# A helical minibinder against an ASCH domain

Target, an ASCH domain-containing protein from Streptosporangiaceae: MRMLTVRQPWAALIVAGIKDVENRPWTTRYRGGLLIHAGRKTDAEGFELMEQLGVALEGPLLHGVILGSVNLTDIRRDSPSPWARLGENHWLLADAQPAVRPMTAIGALGLRPAPAGWEQAFAA

Starting binder, 76 residues: SEKELVRKAMKKVYKKHAKKVKDPEIQKDMKAYYLDNLKEVLDELEDTGDLEGVIKKNRKLLDESFKFFIIDIVKQ

Folding the sequences together gives this model.
Amino acid sequence: MRMLTVRQPWAALIVAGIKDVENRPWTTRYRGGLLIHAGRKTDAEGFELMEQLGVALEGPLLHGVILGSVNLTDIRRDSPSPWARLGENHWLLADAQPAVRPMTAIGALGLRPAPAGWEQAFAA
Amino acid sequence: SEKELVRKAMKKVYKKHAKKVKDPEIQKDMKAYYLDNLKEVLDELEDTGDLEGVIKKNRKLLDESFKFFIIDIVKQ
Repeated sequence: MRMLTVRQPWAALIVAGIKDVENRPWTTRYRGGLLIHAGRKTDAEGFELMEQLGVALEGPLLHGVILGSVNLTDIRRDSPSPWARLGENHWLLADAQPAVRPMTAIGALGLRPAPAGWEQAFAA
Repeated sequence: SEKELVRKAMKKVYKKHAKKVKDPEIQKDMKAYYLDNLKEVLDELEDTGDLEGVIKKNRKLLDESFKFFIIDIVKQ
């Protein structure tokens, strides 16, 4: 299990299962479970693209927490997804699962090991 | 400038790890990884104005991050 820090509203869109691609200029051979950590910052481009696509999110946007998890299935450069940014690596995300209890976590640079006790965010 | 001081400090970490890798495709990925993370560090400097704190914290974070990045890209 790895963790990736993502700016809002992108993080919430991913965990809701709406955004099926994450864009990064770098790649990895890692495949599997990926915790989505909502960073402290927001990205206005996210709200602009939501408006263009006619999508919405419920409730307030959380920051500094593990919001949920996805399965990183592949990384490609040719995704047709409306969330894919031309010229970047398209991280293909599936099986979005919101955390039962969002968990406070310190943000990280790049792709990091999941913090100890992360499973508690998904326990009933 | 403060930005240049941050770039110099972070570049030392990048160079430390880049020396370990000879494959040109992996070197390209390492550079992309470094530049993306450097952007986040420079944004933090702009937000906080804490030159010494940003450098101390993020040199450690980037060094640890590169260890896992290399494992994930080289040993798969």

The site on the target consisted mostly of loops. One presented Trp26 and another ran from Ala108 to Pro113, offering nonpolar surface and exposed backbone, while Arg2, Arg7, Lys41 and Arg112 supplied positive charge. The binder met this surface with its second and third helices.

All structures and outcomes described here were predicted by a model, and none was measured in an experiment. Each variant was made from the best design up to that point, the incumbent, and compared with it.

## Around the target's Trp26

The replacement Y33E altered a helix 2 tyrosine that rested against the target's Trp26 and Gly110 and hydrogen-bonded to the backbone of its Leu111. Predicted affinity was essentially unchanged, and the starting design remained the incumbent. Glutamate retained only the Trp26 contact, which suggested that the tyrosine's other interactions were dispensable.

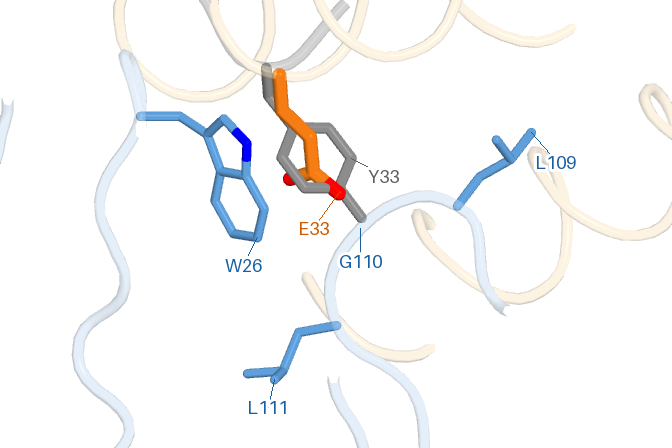
Y33E beside target Trp26, Leu109, Gly110 and Leu111, with the old side chain gray, the new one orange and target residues blue. Throughout, dashed lines are the polar contacts of just the one model drawn; the description keeps to bonds found in a majority of the models.

The next variant combined D36Y and F68Y. The binder's Asp36 had lain against target Pro25 and Trp26, hydrogen-bonding to the latter, and Phe68 in helix 3 had touched target Pro113. The pair was expected to enhance affinity and was carried forward. Tyr36 spread across target Arg24, Pro25 and Trp26 and formed a hydrogen bond with Arg24, while Tyr68 stayed on the proline. The broader surface at position 36 was a plausible cause, although neither replacement was tested alone.

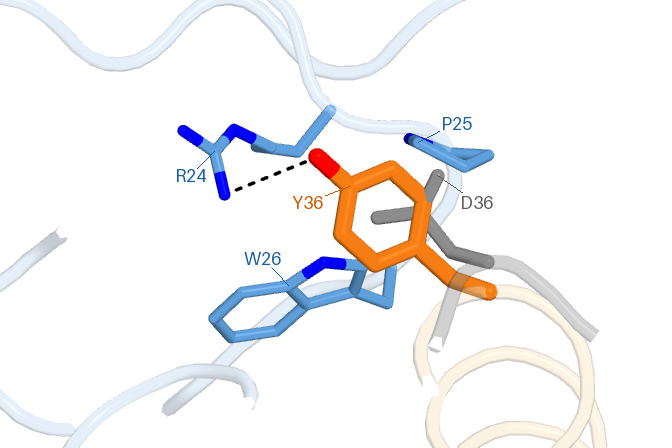
D36Y with target Arg24, Pro25 and Trp26.

## The target's Leu109 and the patch around its Arg2

N37H and D72A changed both binding helices. Asn37 had touched target Leu109 and bonded to the backbone of Gly110; the binder's Asp72 had formed a salt bridge with target Arg2 and leaned on Tyr30. By the model, this variant was far less likely to bind. His37 preserved the asparagine's contacts and added target Trp26, but Ala72 only grazed its surroundings. Elsewhere, the binder's Tyr33 and Tyr36 each lost a hydrogen bond, and its Val41 left Leu109. The missing salt bridge was a likely contributor, though the two replacements could not be separated.

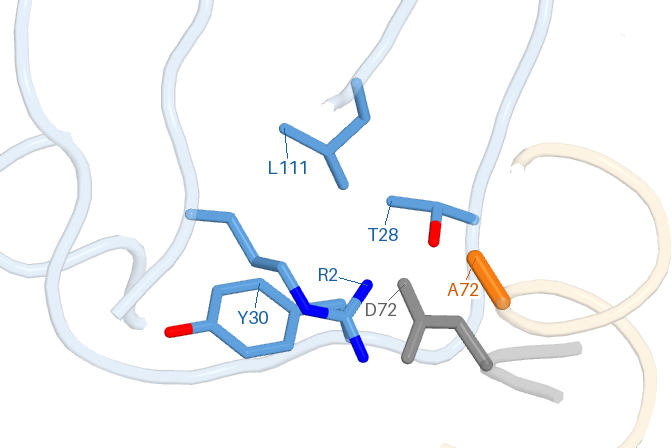
D72A among target Arg2, Thr28, Tyr30 and Leu111.

In helix 3, L62F replaced a leucine lying against target Leu109, and V74E a valine that just reached target Arg29. Together they were expected to reduce affinity. Phe62 still met Leu109, Glu74 found no lasting partner, and the bond from binder Tyr36 to target Arg24 disappeared. The local contacts offered no clear explanation.

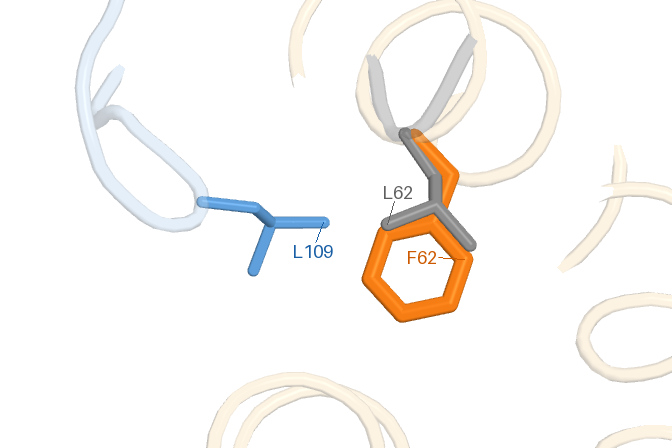
L62F next to target Leu109.

Another variant of this helix carried E64W and I73S. Glu64 had skimmed target Pro113, whereas Ile73 had engaged target Arg29 through both packing and a backbone hydrogen bond. The model judged binding less likely. Trp64 settled against target Arg112 and Pro113, but Ser73 hardly reached Arg29. The loosened end of the helix may have cost more than the added aromatic contact returned.

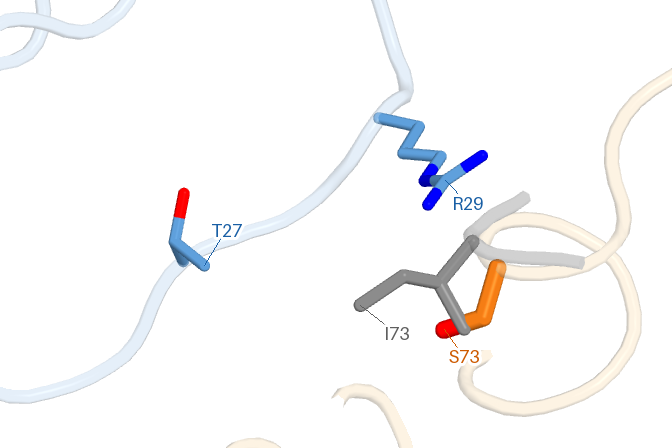
I73S near target Thr27 and Arg29.

Y36M was paired with D72N. The binder's Tyr36 had covered target Arg24, Pro25 and Trp26, and its Asp72 had engaged target Arg2 and Tyr30. A large reduction in affinity was expected. The variant could not be placed on the target with confidence, so no new contacts could be assigned. Loss of the ring, the charge or both might have been responsible.

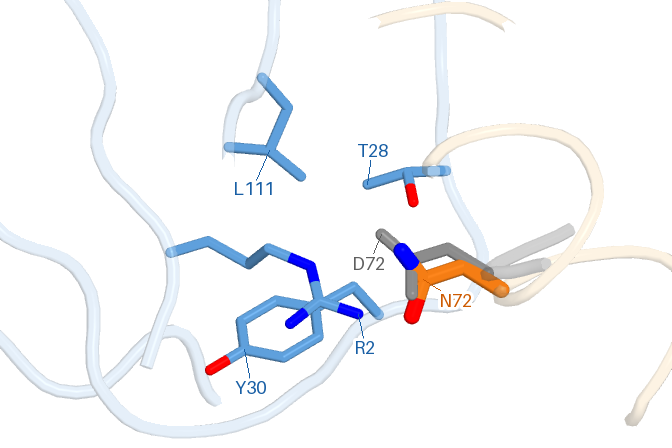
D72N, with the variant laid onto the earlier design's pose, beside target Arg2, Thr28, Tyr30 and Leu111.

E40D shortened a helix 2 glutamate that formed a salt bridge with target Arg7, while S65T added a methyl group to a helix 3 serine bonded to the backbone of target Leu109. Binding became much less likely, by the model. Asp40 made only glancing contact with Arg7. Thr65 touched Leu109 and bonded to the target backbone at both Leu109 and Leu111. The shorter acid may have lacked reach, or the branched threonine may have fitted poorly despite its extra bond.

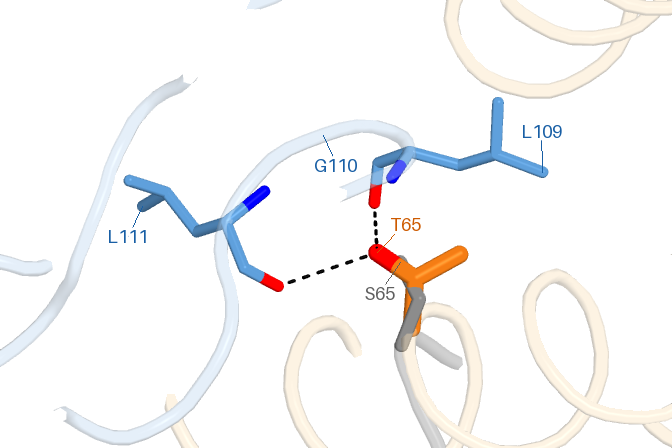
S65T against target Leu109, Gly110 and Leu111.

## From the target's Thr27 across the site

The incumbent still carried only D36Y and F68Y when D29N was tried, at a helix 2 aspartate that scarcely met target Thr27. This single replacement was expected to enhance affinity greatly, and the variant became the incumbent. Asn29 rested on Thr27 and hydrogen-bonded to its backbone. An amide can donate a hydrogen bond where a carboxylate cannot, and it sheds water more easily, which probably suited a close approach to the backbone.

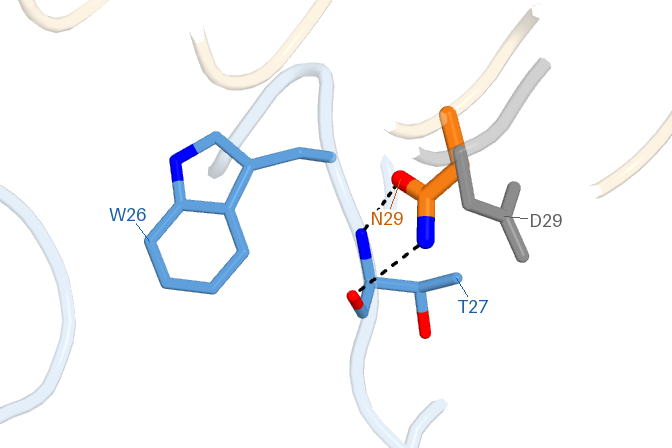
D29N beside target Trp26 and Thr27.

V41T exchanged a methyl group for a hydroxyl on a helix 2 valine adjoining target Leu109. The result was less likely to bind, by the model. Thr41 barely reached the leucine and binder Leu62 lost contact with it, although binder Phe69 gained contact with target Trp26. Since valine and threonine are similar in shape, the likely cause was polarity introduced into a small hydrophobic cluster.

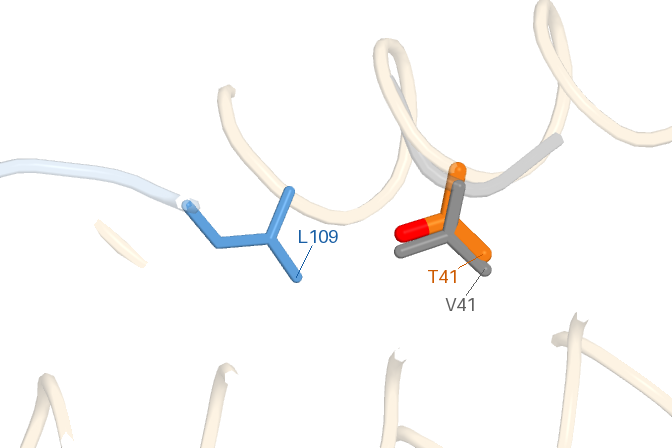
V41T next to target Leu109.

D72Q changed only the binder aspartate that paired with target Arg2. It was expected to reduce affinity sharply. Gln72 still hydrogen-bonded to the arginine, but the salt bridge was gone, and binder Asn29 no longer lay against target Thr27. A neutral hydrogen bond was apparently no substitute for the charge pair, a reading consistent with the alanine and asparagine variants at this position.

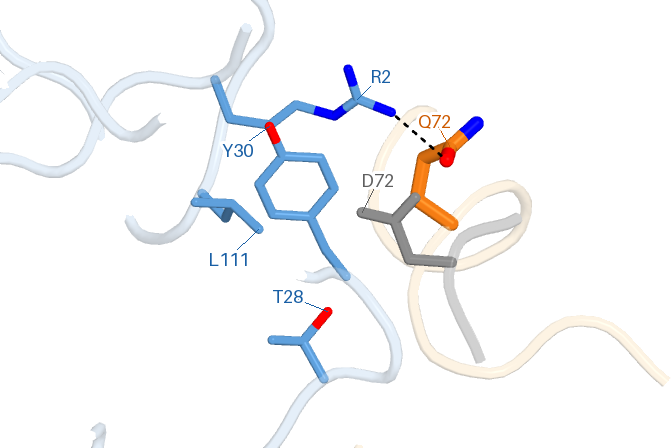
D72Q among target Arg2, Thr28, Tyr30 and Leu111.

## The target's Leu109–Arg112 loop and Lys41

Y33F and L61D came together. In this incumbent, Tyr33 touched target Trp26 and Gly110 and bonded to the backbone of Leu109, while Leu61 in helix 3 lay against that same target leucine. The model made this variant more likely to bind, and it became the incumbent.

Phe33 kept the ring contacts. Asp61 stayed against Leu109, bonded to its backbone and formed a salt bridge with target Arg112. The binder's Phe69 gained contact with Trp26, while its Asn37 lost the bond to Gly110 and its Val41 and Asn58 drew away from Leu109. An acid serving both backbone and arginine offered a reasonable explanation, but the gain belonged to the pair.

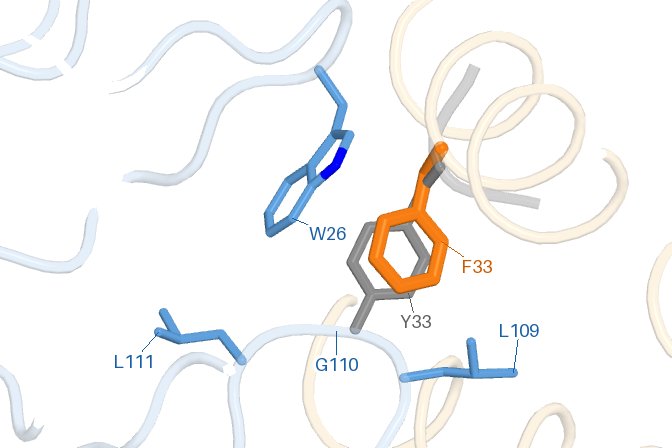
Y33F with target Trp26, Leu109, Gly110 and Leu111.

N58M and S65F replaced two helix 3 residues facing target Leu109, the asparagine at the edge of contact and the serine directly against it. Affinity was expected to fall steeply. Met58 had no steady partner, and Phe65 lay on target Trp26 and Gly110. Contacts shifted widely: binder Phe69 left Trp26 as Asn29 reached it, and binder Glu44 and Lys57 engaged target Lys41 and Gly107, respectively. The ring at position 65 may have forced the helices to sit differently.

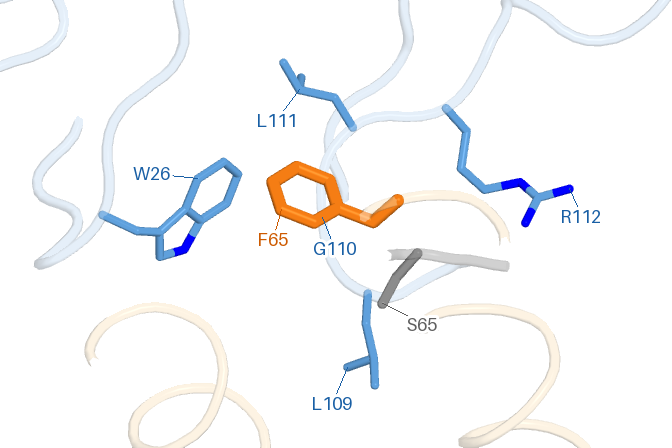
S65F amid target Trp26 and Leu109 through Arg112.

D47G removed a helix 2 side chain that formed a salt bridge with target Lys41. By the model, the variant was about as likely to bind as the incumbent, which was retained. Gly47 made no lasting contact. This charge pair seemed to contribute little, as often happens when water competes for both partners.

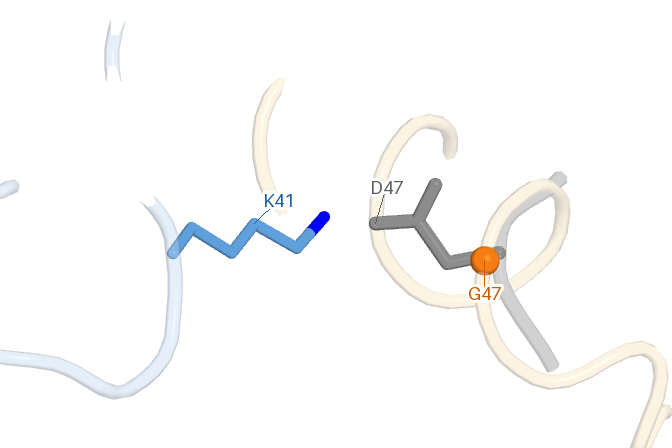
D47G opposite target Lys41.

S65K altered only the binder serine lying against target Leu109. Binding was far less likely in the model. Lys65 touched target Ala108 and Leu109, and binder Glu40 also reached the leucine, but binder Asp61 lost its packing, its hydrogen bond and its salt bridge to Arg112. The positive charge may have interfered, yet limited room was the simpler inference, since threonine, phenylalanine and lysine were all larger than serine and all appeared in much poorer variants.

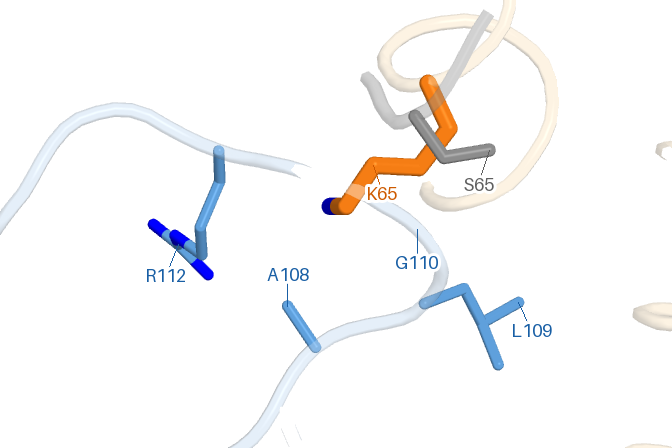
S65K beside target Ala108, Leu109, Gly110 and Arg112.

F33Y restored the hydroxyl to the ring on target Trp26 and Gly110, and D61Y replaced the acid that held target Leu109 and Arg112. The combination was expected to reduce affinity. Tyr33 made the same contacts as phenylalanine, while Tyr61 merely brushed target Ile106, Gly107 and Leu109. Binder Ser65 regained a bond to the Leu109 backbone. Loss of the aspartate's interactions seemed the likelier cause, given the earlier tolerance at position 33.

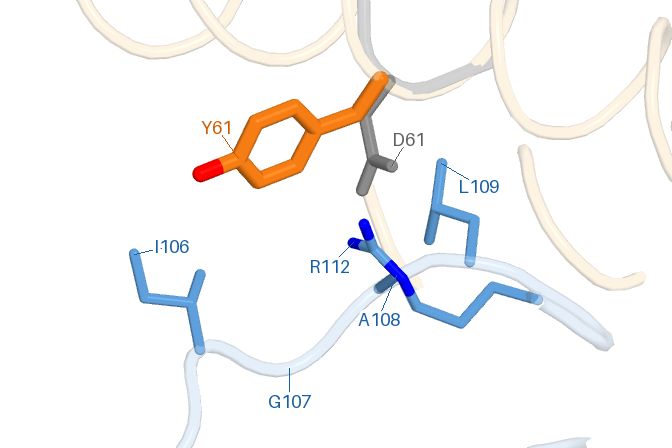
D61Y near target Ile106 through Leu109, and Arg112.

## The target's Arg29, Arg40 and Gly110

K57E reversed a helix 3 charge that sat close to the similarly charged target Arg40. It came with I73D, at an isoleucine that touched target Thr28 and bonded through its backbone to Arg29. No appreciable change in affinity was expected, and the incumbent stood. Glu57 found no regular partner, and Asp73 kept the backbone bond without the packing. Binder Asn29 gained a bond to target Thr27, while binder Phe69 left Trp26. Either both replacements mattered little or their effects cancelled.

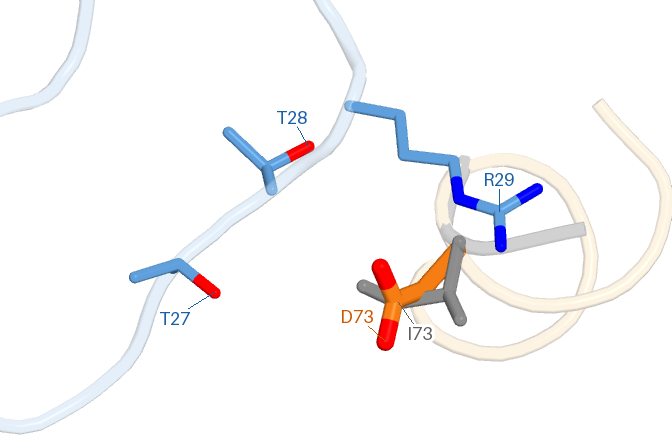
I73D alongside target Thr27, Thr28 and Arg29.

N37Q lengthened a helix 2 amide that rested on target Leu109. The model found binding neither more nor less likely, so the replacement was not kept. Gln37 maintained that contact and added a hydrogen bond to the backbone of target Gly110. The cost of ordering a longer side chain may have offset the new bond.

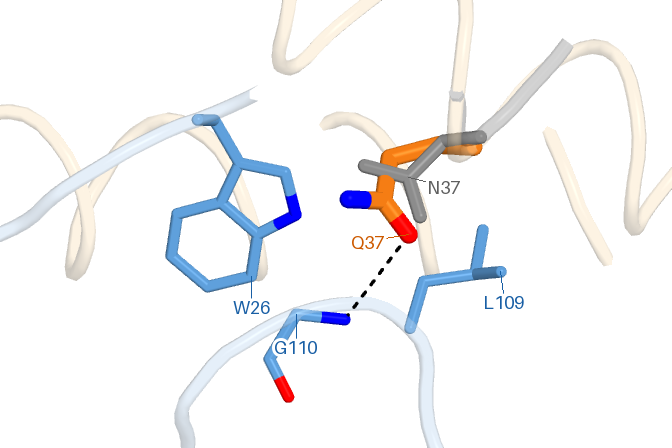
N37Q with target Trp26, Leu109 and Gly110.

## The interface as a whole

The best design carried D29N, Y33F, D36Y, L61D and F68Y. It was expected to have much greater affinity than the starting binder, and its interface was predicted with confidence.

Its sequence: SEKELVRKAMKKVYKKHAKKVKDPEIQKNMKAFYLYNLKEVLDELEDTGDLEGVIKKNRKDLDESFKYFIIDIVKQ

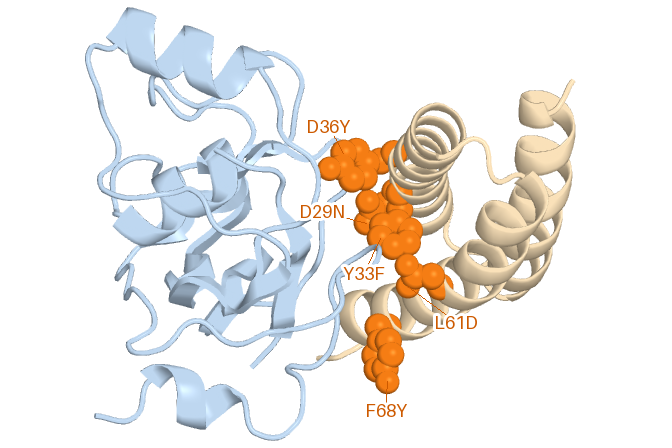
The whole final complex, with the target pale blue, the binder pale orange and side chains that differ from the start as orange spheres.

On helix 2 of the binder, the predictions favored a neutral amide at position 29, bonded to the backbone of target Thr27. Ala32, Phe33 and Tyr36, joined by Phe69 from helix 3, gathered around target Trp26, although the ring at 33 appeared dispensable and Tyr36 was favored only as part of a pair. Nonpolar valine was preferred to threonine at 41, and glutamate at 40 had the reach to pair with target Arg7.

On helix 3, they favored aspartate at 72 opposite target Arg2, a residue as small as serine at 65 and, on the evidence of paired replacements, aspartate at 61 between the target's Leu109 backbone and Arg112. The clearest things to avoid were neutralizing position 72, enlarging position 65 and leaving aspartate at 29. Contacts were not of equal worth: the salt bridge to target Lys41 could be removed, or a bond to target Gly110 added, with little change in predicted affinity.